# Nanobody substitutions against Calpastatin

Target, Calpastatin: MSDRHDLQRFVSAQETVWQQVIAELRSGHKRTHWMWFVFPQLQGLGHSAMARRYAISGLDEATAYLEHELLGSRLKTCCEIVNSLEGASVAQVFGHPDDLKFHSSMTLFAHVAGEQSPYQAALIKYFNGQEDAQTLRLLKQ

Starting nanobody, numbered sequentially rather than by an antibody scheme: EVQLVESGGGLVQAGGSLRLSCVASGISLEDNYNAWYRQPPGNERDWVATIYGDKTYYADSVKGRFTVSRDNAKNTLYLQMNSLEPEDTATYYCWDYDDNIWGQGTLVTVSS

The predicted pose of the binder on its target:
């Protein structure tokens, strides 16, 4: 299958910063600016050029993202590192507003991957099992 | 040339008020997350407040005392700080999250 969603944009963006992303997440403190293309969120939540560039268009793209050998495994890895952190809130790990972006991203991918996924585990650990309401509204379209 | 320039800092007694301004040039603040951070002497920068559209968010330490606002026509971000405490002493920075641009900061000193 060709890359009809242009998932290559995520691969290219992550290529230059991947080791830094992992190091920051393992330390429990995100310090550099990579949220849009590491924890992508659904289209319609942001209006800047970066937010639009890396927005996920819908459930078909989210599914393709998770099925992508590199991107799917990387999202799983990042999420599992965040889930393994002890004694930190999402606000302490990501800062503001990236804590909101993590919530929206985990809601999107939990919706696709299901209740046994690390994305659902993130919602349980950090958000008391609550899904991001804006993401859910946009998904009804 | 893109820049954010803070102003309005100074020395104030505890219980007083200050209003900080952050004027943006070369970028538009309107569609972006804009934030205030502060750096107390000898400490790391701490998040203070964020505005996005008509939504505002505050750190627990400033809720009820500080108000963030934006005037899109003037391309200016504001922070109204009331009931100031000595612990609010810091250099205050404005930040445009989406373009990742920081100002140079304005010093606020709160004396007891």
């Amino acid at each position: 299958m060709s890359d009809r969603h242009d998932l290559q944009r995520f691969v290219s963006a992550q290529e230059t910063v991947w080791q830094q992303v992992i190091a920051e997440l393992r330390s429990g403190h995100k310090r550099t600016h990579w949220m849009w293309f590491v924890f992508p969120q659904l289209q319609g939540l942001g209006h800047s050029a970066m937010a639009r560039r890396y927005a996920i268009s819908g459930l078909d793209e989210a599914t393709a993202y998770l099925e992508h050998e590199l991107l799917g495994s990387r999202l799983k890895t990042c999420c599992e590192i965040v889930n393994s952190l002890e004694g930190a809130s999402v606000a302490q790990v990501f800062g503001h507003p990236d804590d909101l972006k993590f919530h929206s991203s985990m809601t999107l991918f939990a919706h696709v991957a299901g209740e046994q996924s690390p994305y659902q585990a993130a919602l349980i650990k950090y958000f008391n099992g609550q899904e991001d309401a804006q993401t859910l509204r946009l998904l009804k379209q | 040339e893109v820049q954010l320039v803070e102003s309005g800092g100074g020395l104030v007694q505890a219980g007083g008020s200050l209003r900080l301004s952050c004027v943006a040039s070369g970028i538009s603040l309107e569609d972006n997350y804009n934030a205030w951070y502060r750096q107390p002497p000898g400490n790391e920068r701490d998040w203070v407040a964020t505005i996005y559209g008509d939504k505002t968010y505050y750190a627990d330490s400033v809720k009820g005392r500080f108000t963030v606002s934006r005037d899109n026509a003037k391309n200016t971000l504001y922070l109204q700080m009331n009931s100031l405490e000595p612990e609010d002493t810091a250099t205050y920075y404005c930040w445009d999250y989406d373009d990742n641009i920081w100002g140079q900061g304005t010093l606020v000193t709160v004396s007891s």

All structures and binding effects here were computed, and none was measured.

## 1. Tyr52Arg and Asn100Asp

The first candidate combined Tyr52Arg in CDR2 with Asn100Asp in CDR3. Tyr52 had hydrogen-bonded to the backbone of target Leu45, and Asn100 had rested against target His33. What followed for predicted binding was a large impairment.

No reliable bound structure emerged. Both substitutions put a charge at a neutral position, which may have been costly, but their effects could not be separated. The starting design remained the parent sequence.

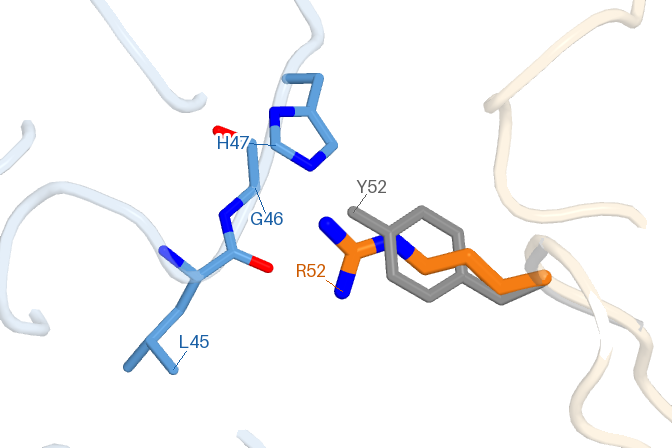
Tyr52Arg overlaid on the parent's pose near target Leu45, Gly46 and His47, with the old side chain gray, the new one orange and target residues blue. Dashes in these pictures mark polar contacts in a single prediction; a bond that most other predictions lack is treated as absent in the text.

## 2. Tyr33Phe

Tyr33Phe removed the hydroxyl from a CDR1 ring that lay against target Pro97. Compared with the parent sequence, this candidate showed a steep loss of predicted affinity.

Its placement on the target was uncertain. The hydroxyl had no identified hydrogen bond to the target, so the contacts did not explain the loss.

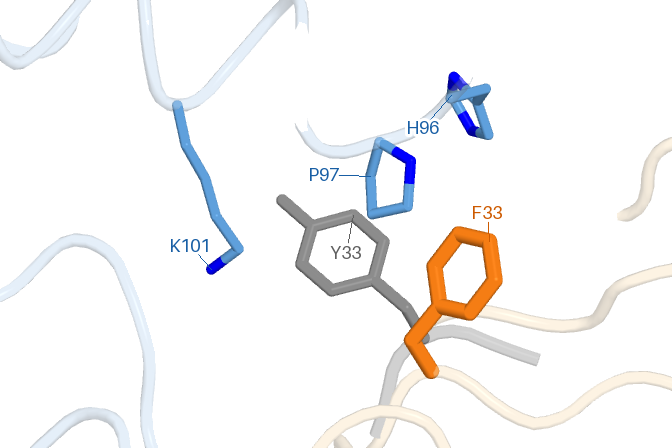
Tyr33Phe with target His96, Pro97 and Lys101.

## 3. Asp31Tyr and Asp98Met

Asp31Tyr changed a CDR1 residue that touched target His47, while Asp98Met changed a CDR3 residue that packed against target Ser48 and hydrogen-bonded to it. Once the binder took on both, its expected engagement with the target was severely impaired.

The complex could not be modelled with confidence. Methionine is a poor hydrogen-bond acceptor and probably could not replace the link to Ser48, though the bulky tyrosine may also have contributed.

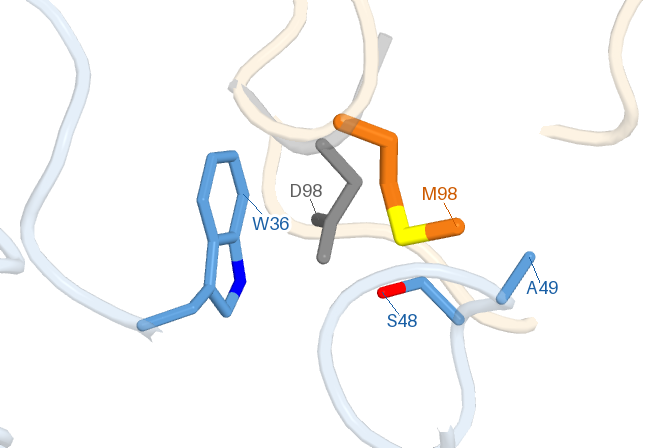
Asp98Met overlaid on the parent's pose near target Trp36, Ser48 and Ala49.

## 4. Thr50Tyr

In CDR2, Thr50 both touched and hydrogen-bonded to target His96. The next substitution was Thr50Tyr, which worsened predicted binding.

No dependable pose was found. Tyrosine carries its hydroxyl much farther from the backbone than threonine does, so it may have overshot His96 and crowded the nearby binder residues.

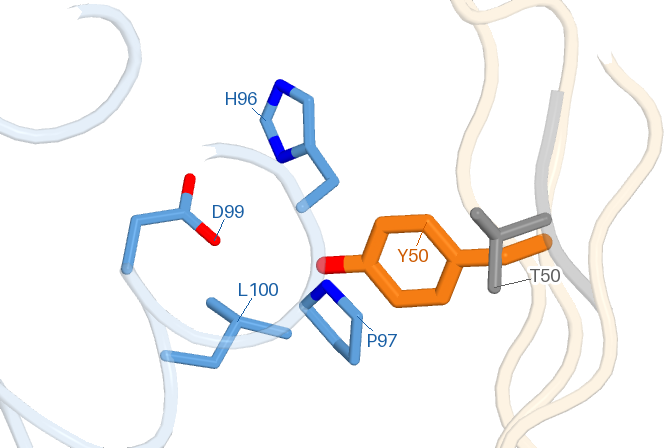
Thr50Tyr with target His96, Pro97, Asp99 and Leu100.

## 5. Tyr52Val

Tyr52Val put a small hydrophobic residue in place of the CDR2 tyrosine that bonded to the backbone of target Leu45. Under this substitution, modelled binding was worse.

The binding mode was unresolved. Valine gave up the hydrogen bond and, being short, perhaps could not reach the target loop to offer packing in return.

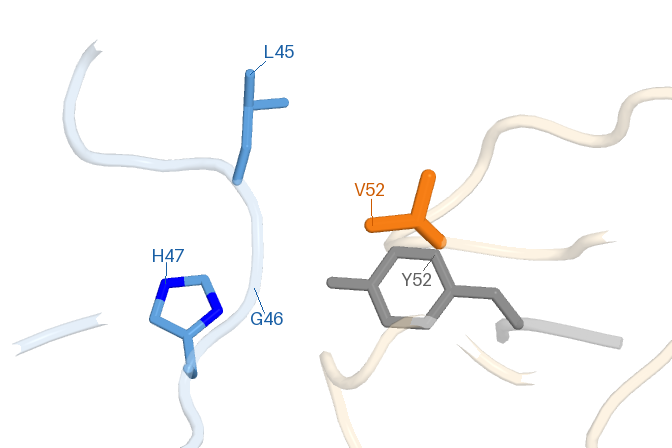
Tyr52Val with target Leu45, Gly46 and His47.

## 6. Tyr57His

The binder was changed by Tyr57His, at a CDR2 position that packed against target His96 and Leu100. The computed result was a major impairment of binding.

There was no trustworthy complex to inspect. Histidine is smaller and more polar than tyrosine, and probably covered the hydrophobic Leu100 less well.

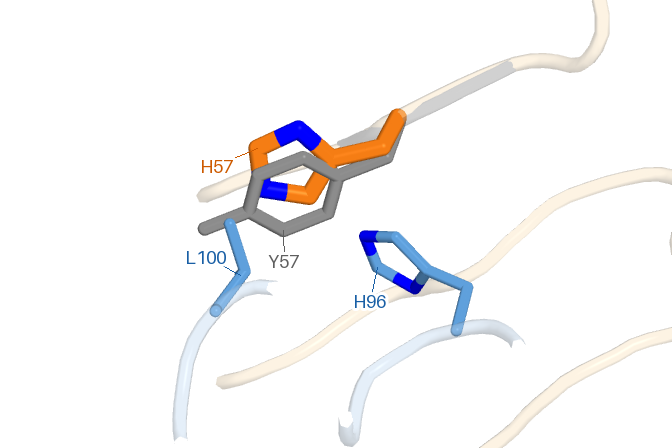
Tyr57His overlaid on the parent's pose near target His96 and Leu100.

## 7. Asp98Asn and Asn100Gln

This candidate paired Asp98Asn with Asn100Gln in CDR3, where binder Asp98 had bonded to target Ser48 and Asn100 had touched target His33. Relative to the parent sequence, it showed a large loss of predicted affinity.

Although both substitutions were conservative, no convincing pose survived. Removing the charge at 98, lengthening the side chain at 100, or both may have disturbed the fit.

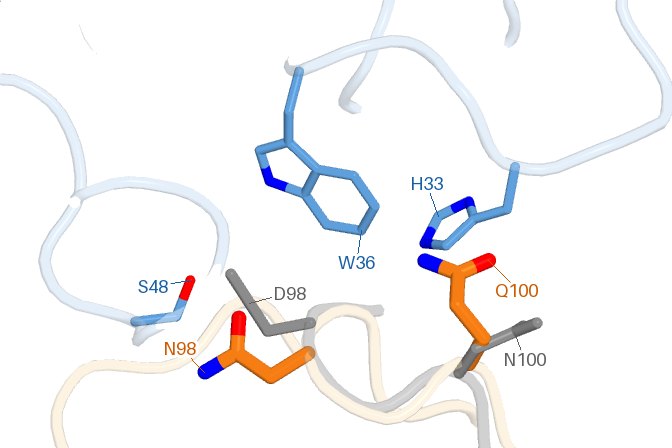
Asp98Asn and Asn100Gln overlaid on the parent's pose near target His33, Trp36 and Ser48.

## 8. Asp98Glu

Asp98Glu kept the carboxylate that bonded to target Ser48 but added a methylene beneath it. With this substitution in the binder, predicted engagement was greatly impaired.

The binder could not be placed reliably. Negative charge alone was evidently insufficient, suggesting that aspartate's short reach mattered for meeting the serine.

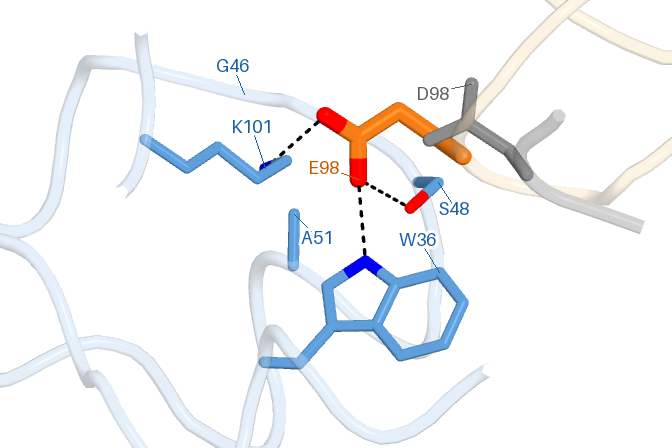
Asp98Glu with target Trp36, Gly46, Ser48, Ala51 and Lys101.

## 9. Tyr97Leu

Tyr97 in CDR3 packed against target His33, Trp36, Pro97, Asp98 and Lys101. It also hydrogen-bonded to target Asp98 and, through its own backbone, to His33. Here the substitution was Tyr97Leu, which sharply worsened computed binding.

No well-defined complex resulted. Leucine has neither a broad, flat ring nor a hydroxyl, so it probably could not serve this mix of polar and hydrophobic neighbors.

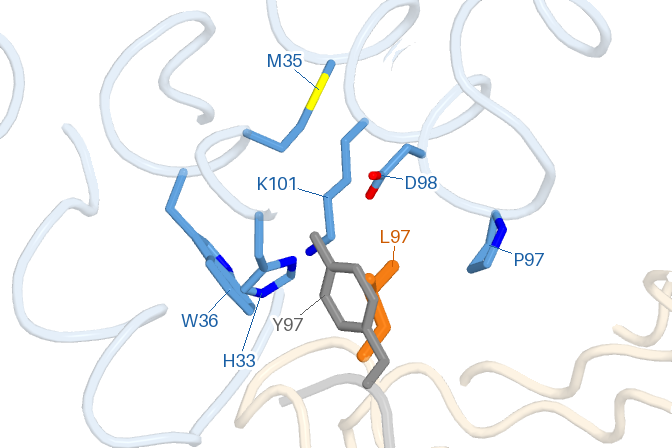
Tyr97Leu with target His33, Met35, Trp36, Pro97, Asp98 and Lys101.

## 10. Asp98Tyr

Asp98Tyr replaced the CDR3 partner of target Ser48 with an aromatic residue. Under this substitution, predicted binding was far worse.

The pose was again uncertain. Tyrosine can hydrogen-bond, but its hydroxyl was probably too far out. Every replacement tried at binder position 98 had lost the charge, added length or done both, consistent with a need for a short acid.

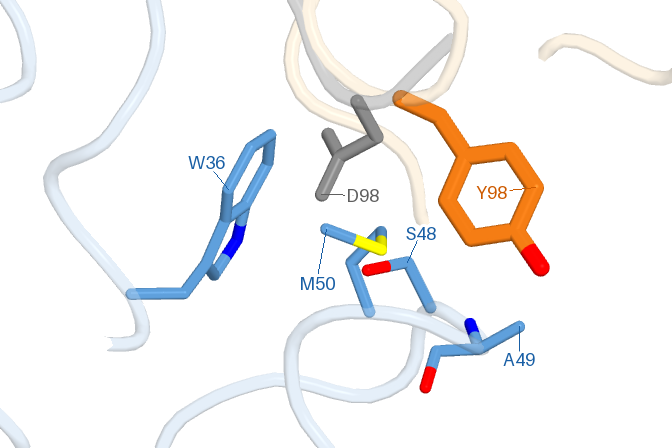
Asp98Tyr overlaid on the parent's pose near target Trp36, Ser48, Ala49 and Met50.

## 11. Tyr52Asp

The binder was changed by Tyr52Asp, putting an acid where the CDR2 tyrosine had reached the backbone of target Leu45. A large impairment of binding was predicted.

No credible bound arrangement appeared. Aspartate is short and costly to strip of water, so it likely offered neither the old bond nor useful packing.

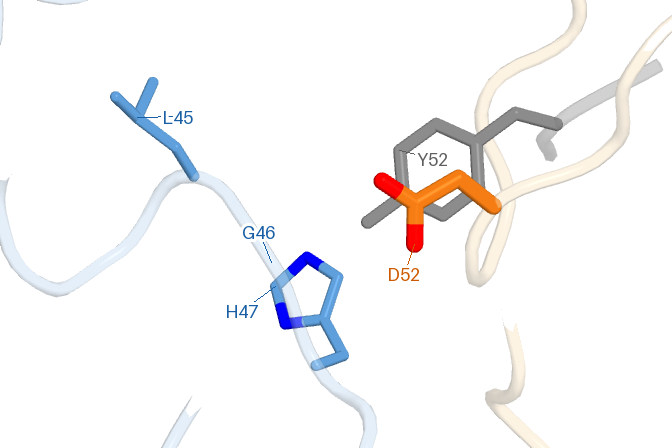
Tyr52Asp with target Leu45, Gly46 and His47.

## 12. Lys55Asn

Lys55Asn shortened and neutralized a CDR2 residue that only grazed target Gln134. Against the parent sequence, still the starting design, the candidate showed a heavy loss of expected affinity.

Its pose could not be established, and so faint a contact did not account for the result.

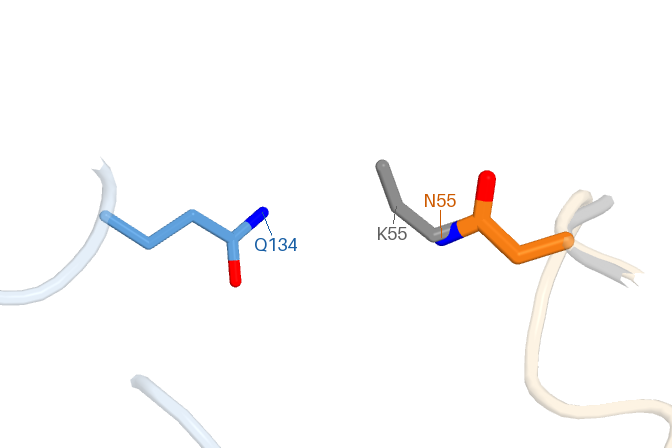
Lys55Asn overlaid on the parent's pose near target Gln134.

## 13. Tyr33Trp and Thr50Ser

Tyr33Trp enlarged the CDR1 ring on target Pro97, and Thr50Ser removed a methyl from the CDR2 residue that touched and bonded to target His96. When the binder took on both, its predicted engagement was enhanced.

Trp33 now packed against target His96 and Leu100 as well as Pro97. Ser50 kept the hydrogen bond to His96 but lost the packing. The smaller serine may have made room for the indole to spread across this patch, although neither substitution was tested alone. This candidate became the parent sequence.

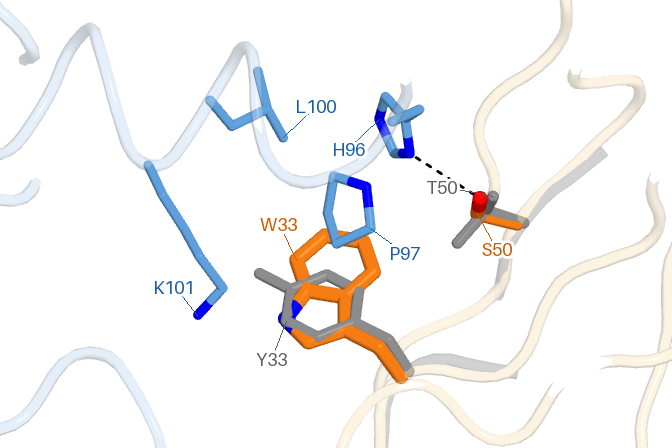
Tyr33Trp and Thr50Ser with target His96, Pro97, Leu100 and Lys101.

## 14. Tyr52Leu

In the new parent sequence, Tyr52 hydrogen-bonded to the backbone of target Leu45 and His47. The substitution was Tyr52Leu, which improved modelled binding.

Leu52 gave up those bonds and packed against His47, while binder Asp31 picked up a contact with the same histidine. The tyrosine's bonds were therefore dispensable here. Leucine may have suited the site by being uncharged and longer than valine, though valine, aspartate and arginine had been tried only before Trp33 and Ser50 were present. Leu52 was carried forward.

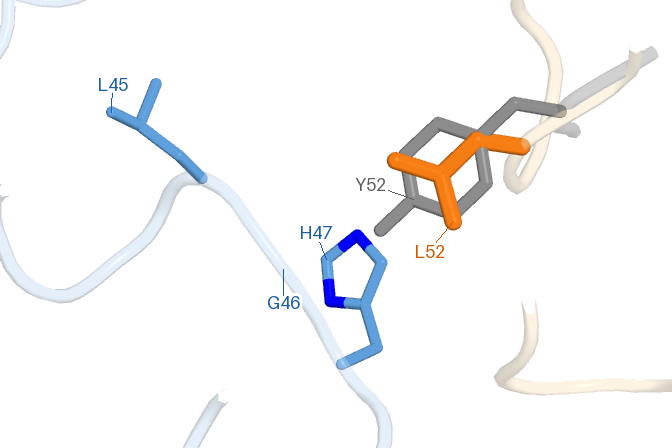
Tyr52Leu with target Leu45, Gly46 and His47.

## 15. Ser50Asn

Ser50Asn exchanged the CDR2 hydroxyl bonded to target His96 for an amide. Under this substitution, computed binding was much worse.

No secure pose was obtained. As with tyrosine earlier, the larger side chain probably placed its polar atoms poorly for His96. The parent sequence kept Ser50.

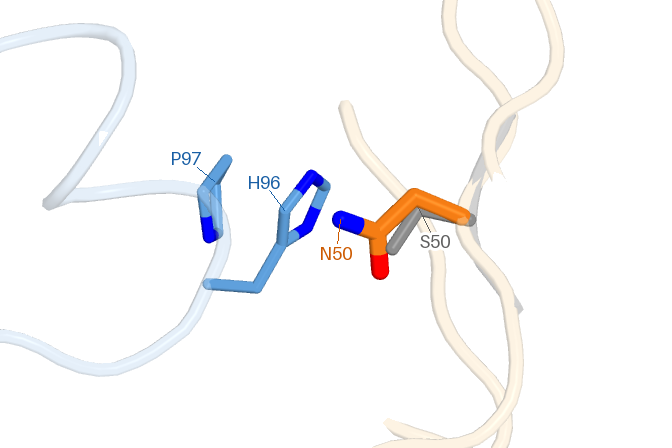
Ser50Asn overlaid on the parent's pose near target His96 and Pro97.

## 16. Asp31Val

The binder was changed by Asp31Val in CDR1, where the aspartate packed against target His47 and shared a backbone-to-backbone hydrogen bond with target Ser48. What followed for predicted binding was an enhancement.

Val31 packed against both His47 and Ser48, and the backbone bond was no longer seen. A compact hydrophobic side chain may have covered this loop without the cost of partly burying a charge. The substitution was kept.

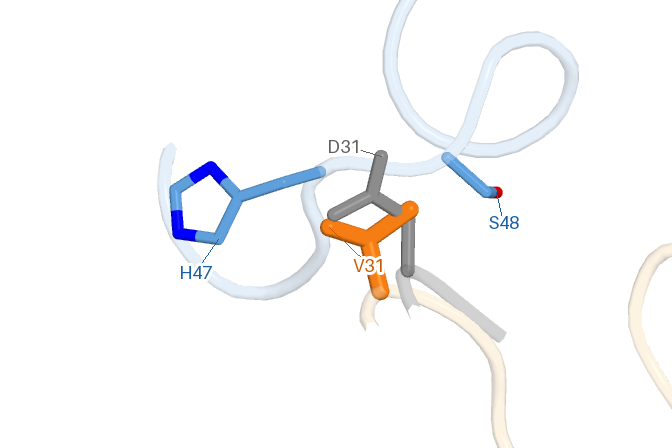
Asp31Val with target His47 and Ser48.

## What the predictions favored against this target

The best design carried Asp31Val, Tyr33Trp, Thr50Ser and Tyr52Leu. It had a confidently modelled interface and was predicted to bind far better than the start.

Final sequence: EVQLVESGGGLVQAGGSLRLSCVASGISLEVNWNAWYRQPPGNERDWVASILGDKTYYADSVKGRFTVSRDNAKNTLYLQMNSLEPEDTATYYCWDYDDNIWGQGTLVTVSS

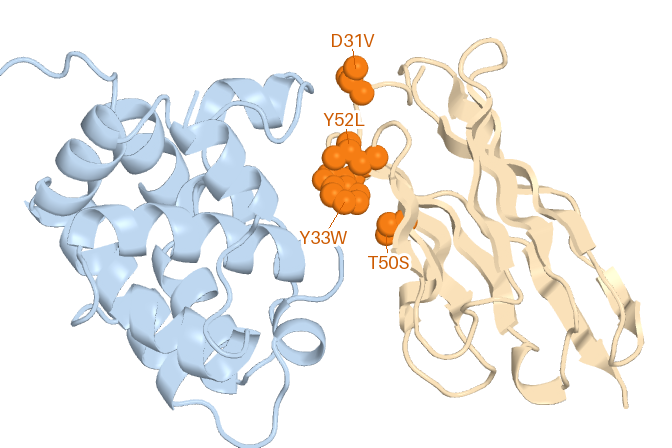
The whole final complex, with the target pale blue, the binder pale orange and side chains that differ from the start as orange spheres.

Around target His96, Pro97 and Leu100, the predictions favored large aromatics at binder positions 33 and 57, with a small hydroxyl at 50. Trp33 and Ser50 were supported only as a pair. Framework Tyr37 bonded to the backbone of His96 and framework Trp47 packed against that histidine, but neither was varied.

In CDR3, the favored residues were the broadly packed Tyr97 and the short, acidic Asp98, which bonded to target Ser48 and finally also touched target Trp36. Binder Trp95 and Asn100 lay against target His33, though their individual importance was untested.

Near target His47 and Ser48, the predictions favored modest hydrophobic side chains, Val31 and Leu52, even at the expense of hydrogen bonds. Leu52 was no longer among the direct contacts in the final model, so its benefit may have been partly indirect.

The predictions argued against residues larger than threonine at binder position 50, short or charged ones at 52, smaller ones at 33, 57 or 97, and the tested replacements for binder Asp98. They also favored retaining Lys55, for reasons the contacts left unexplained.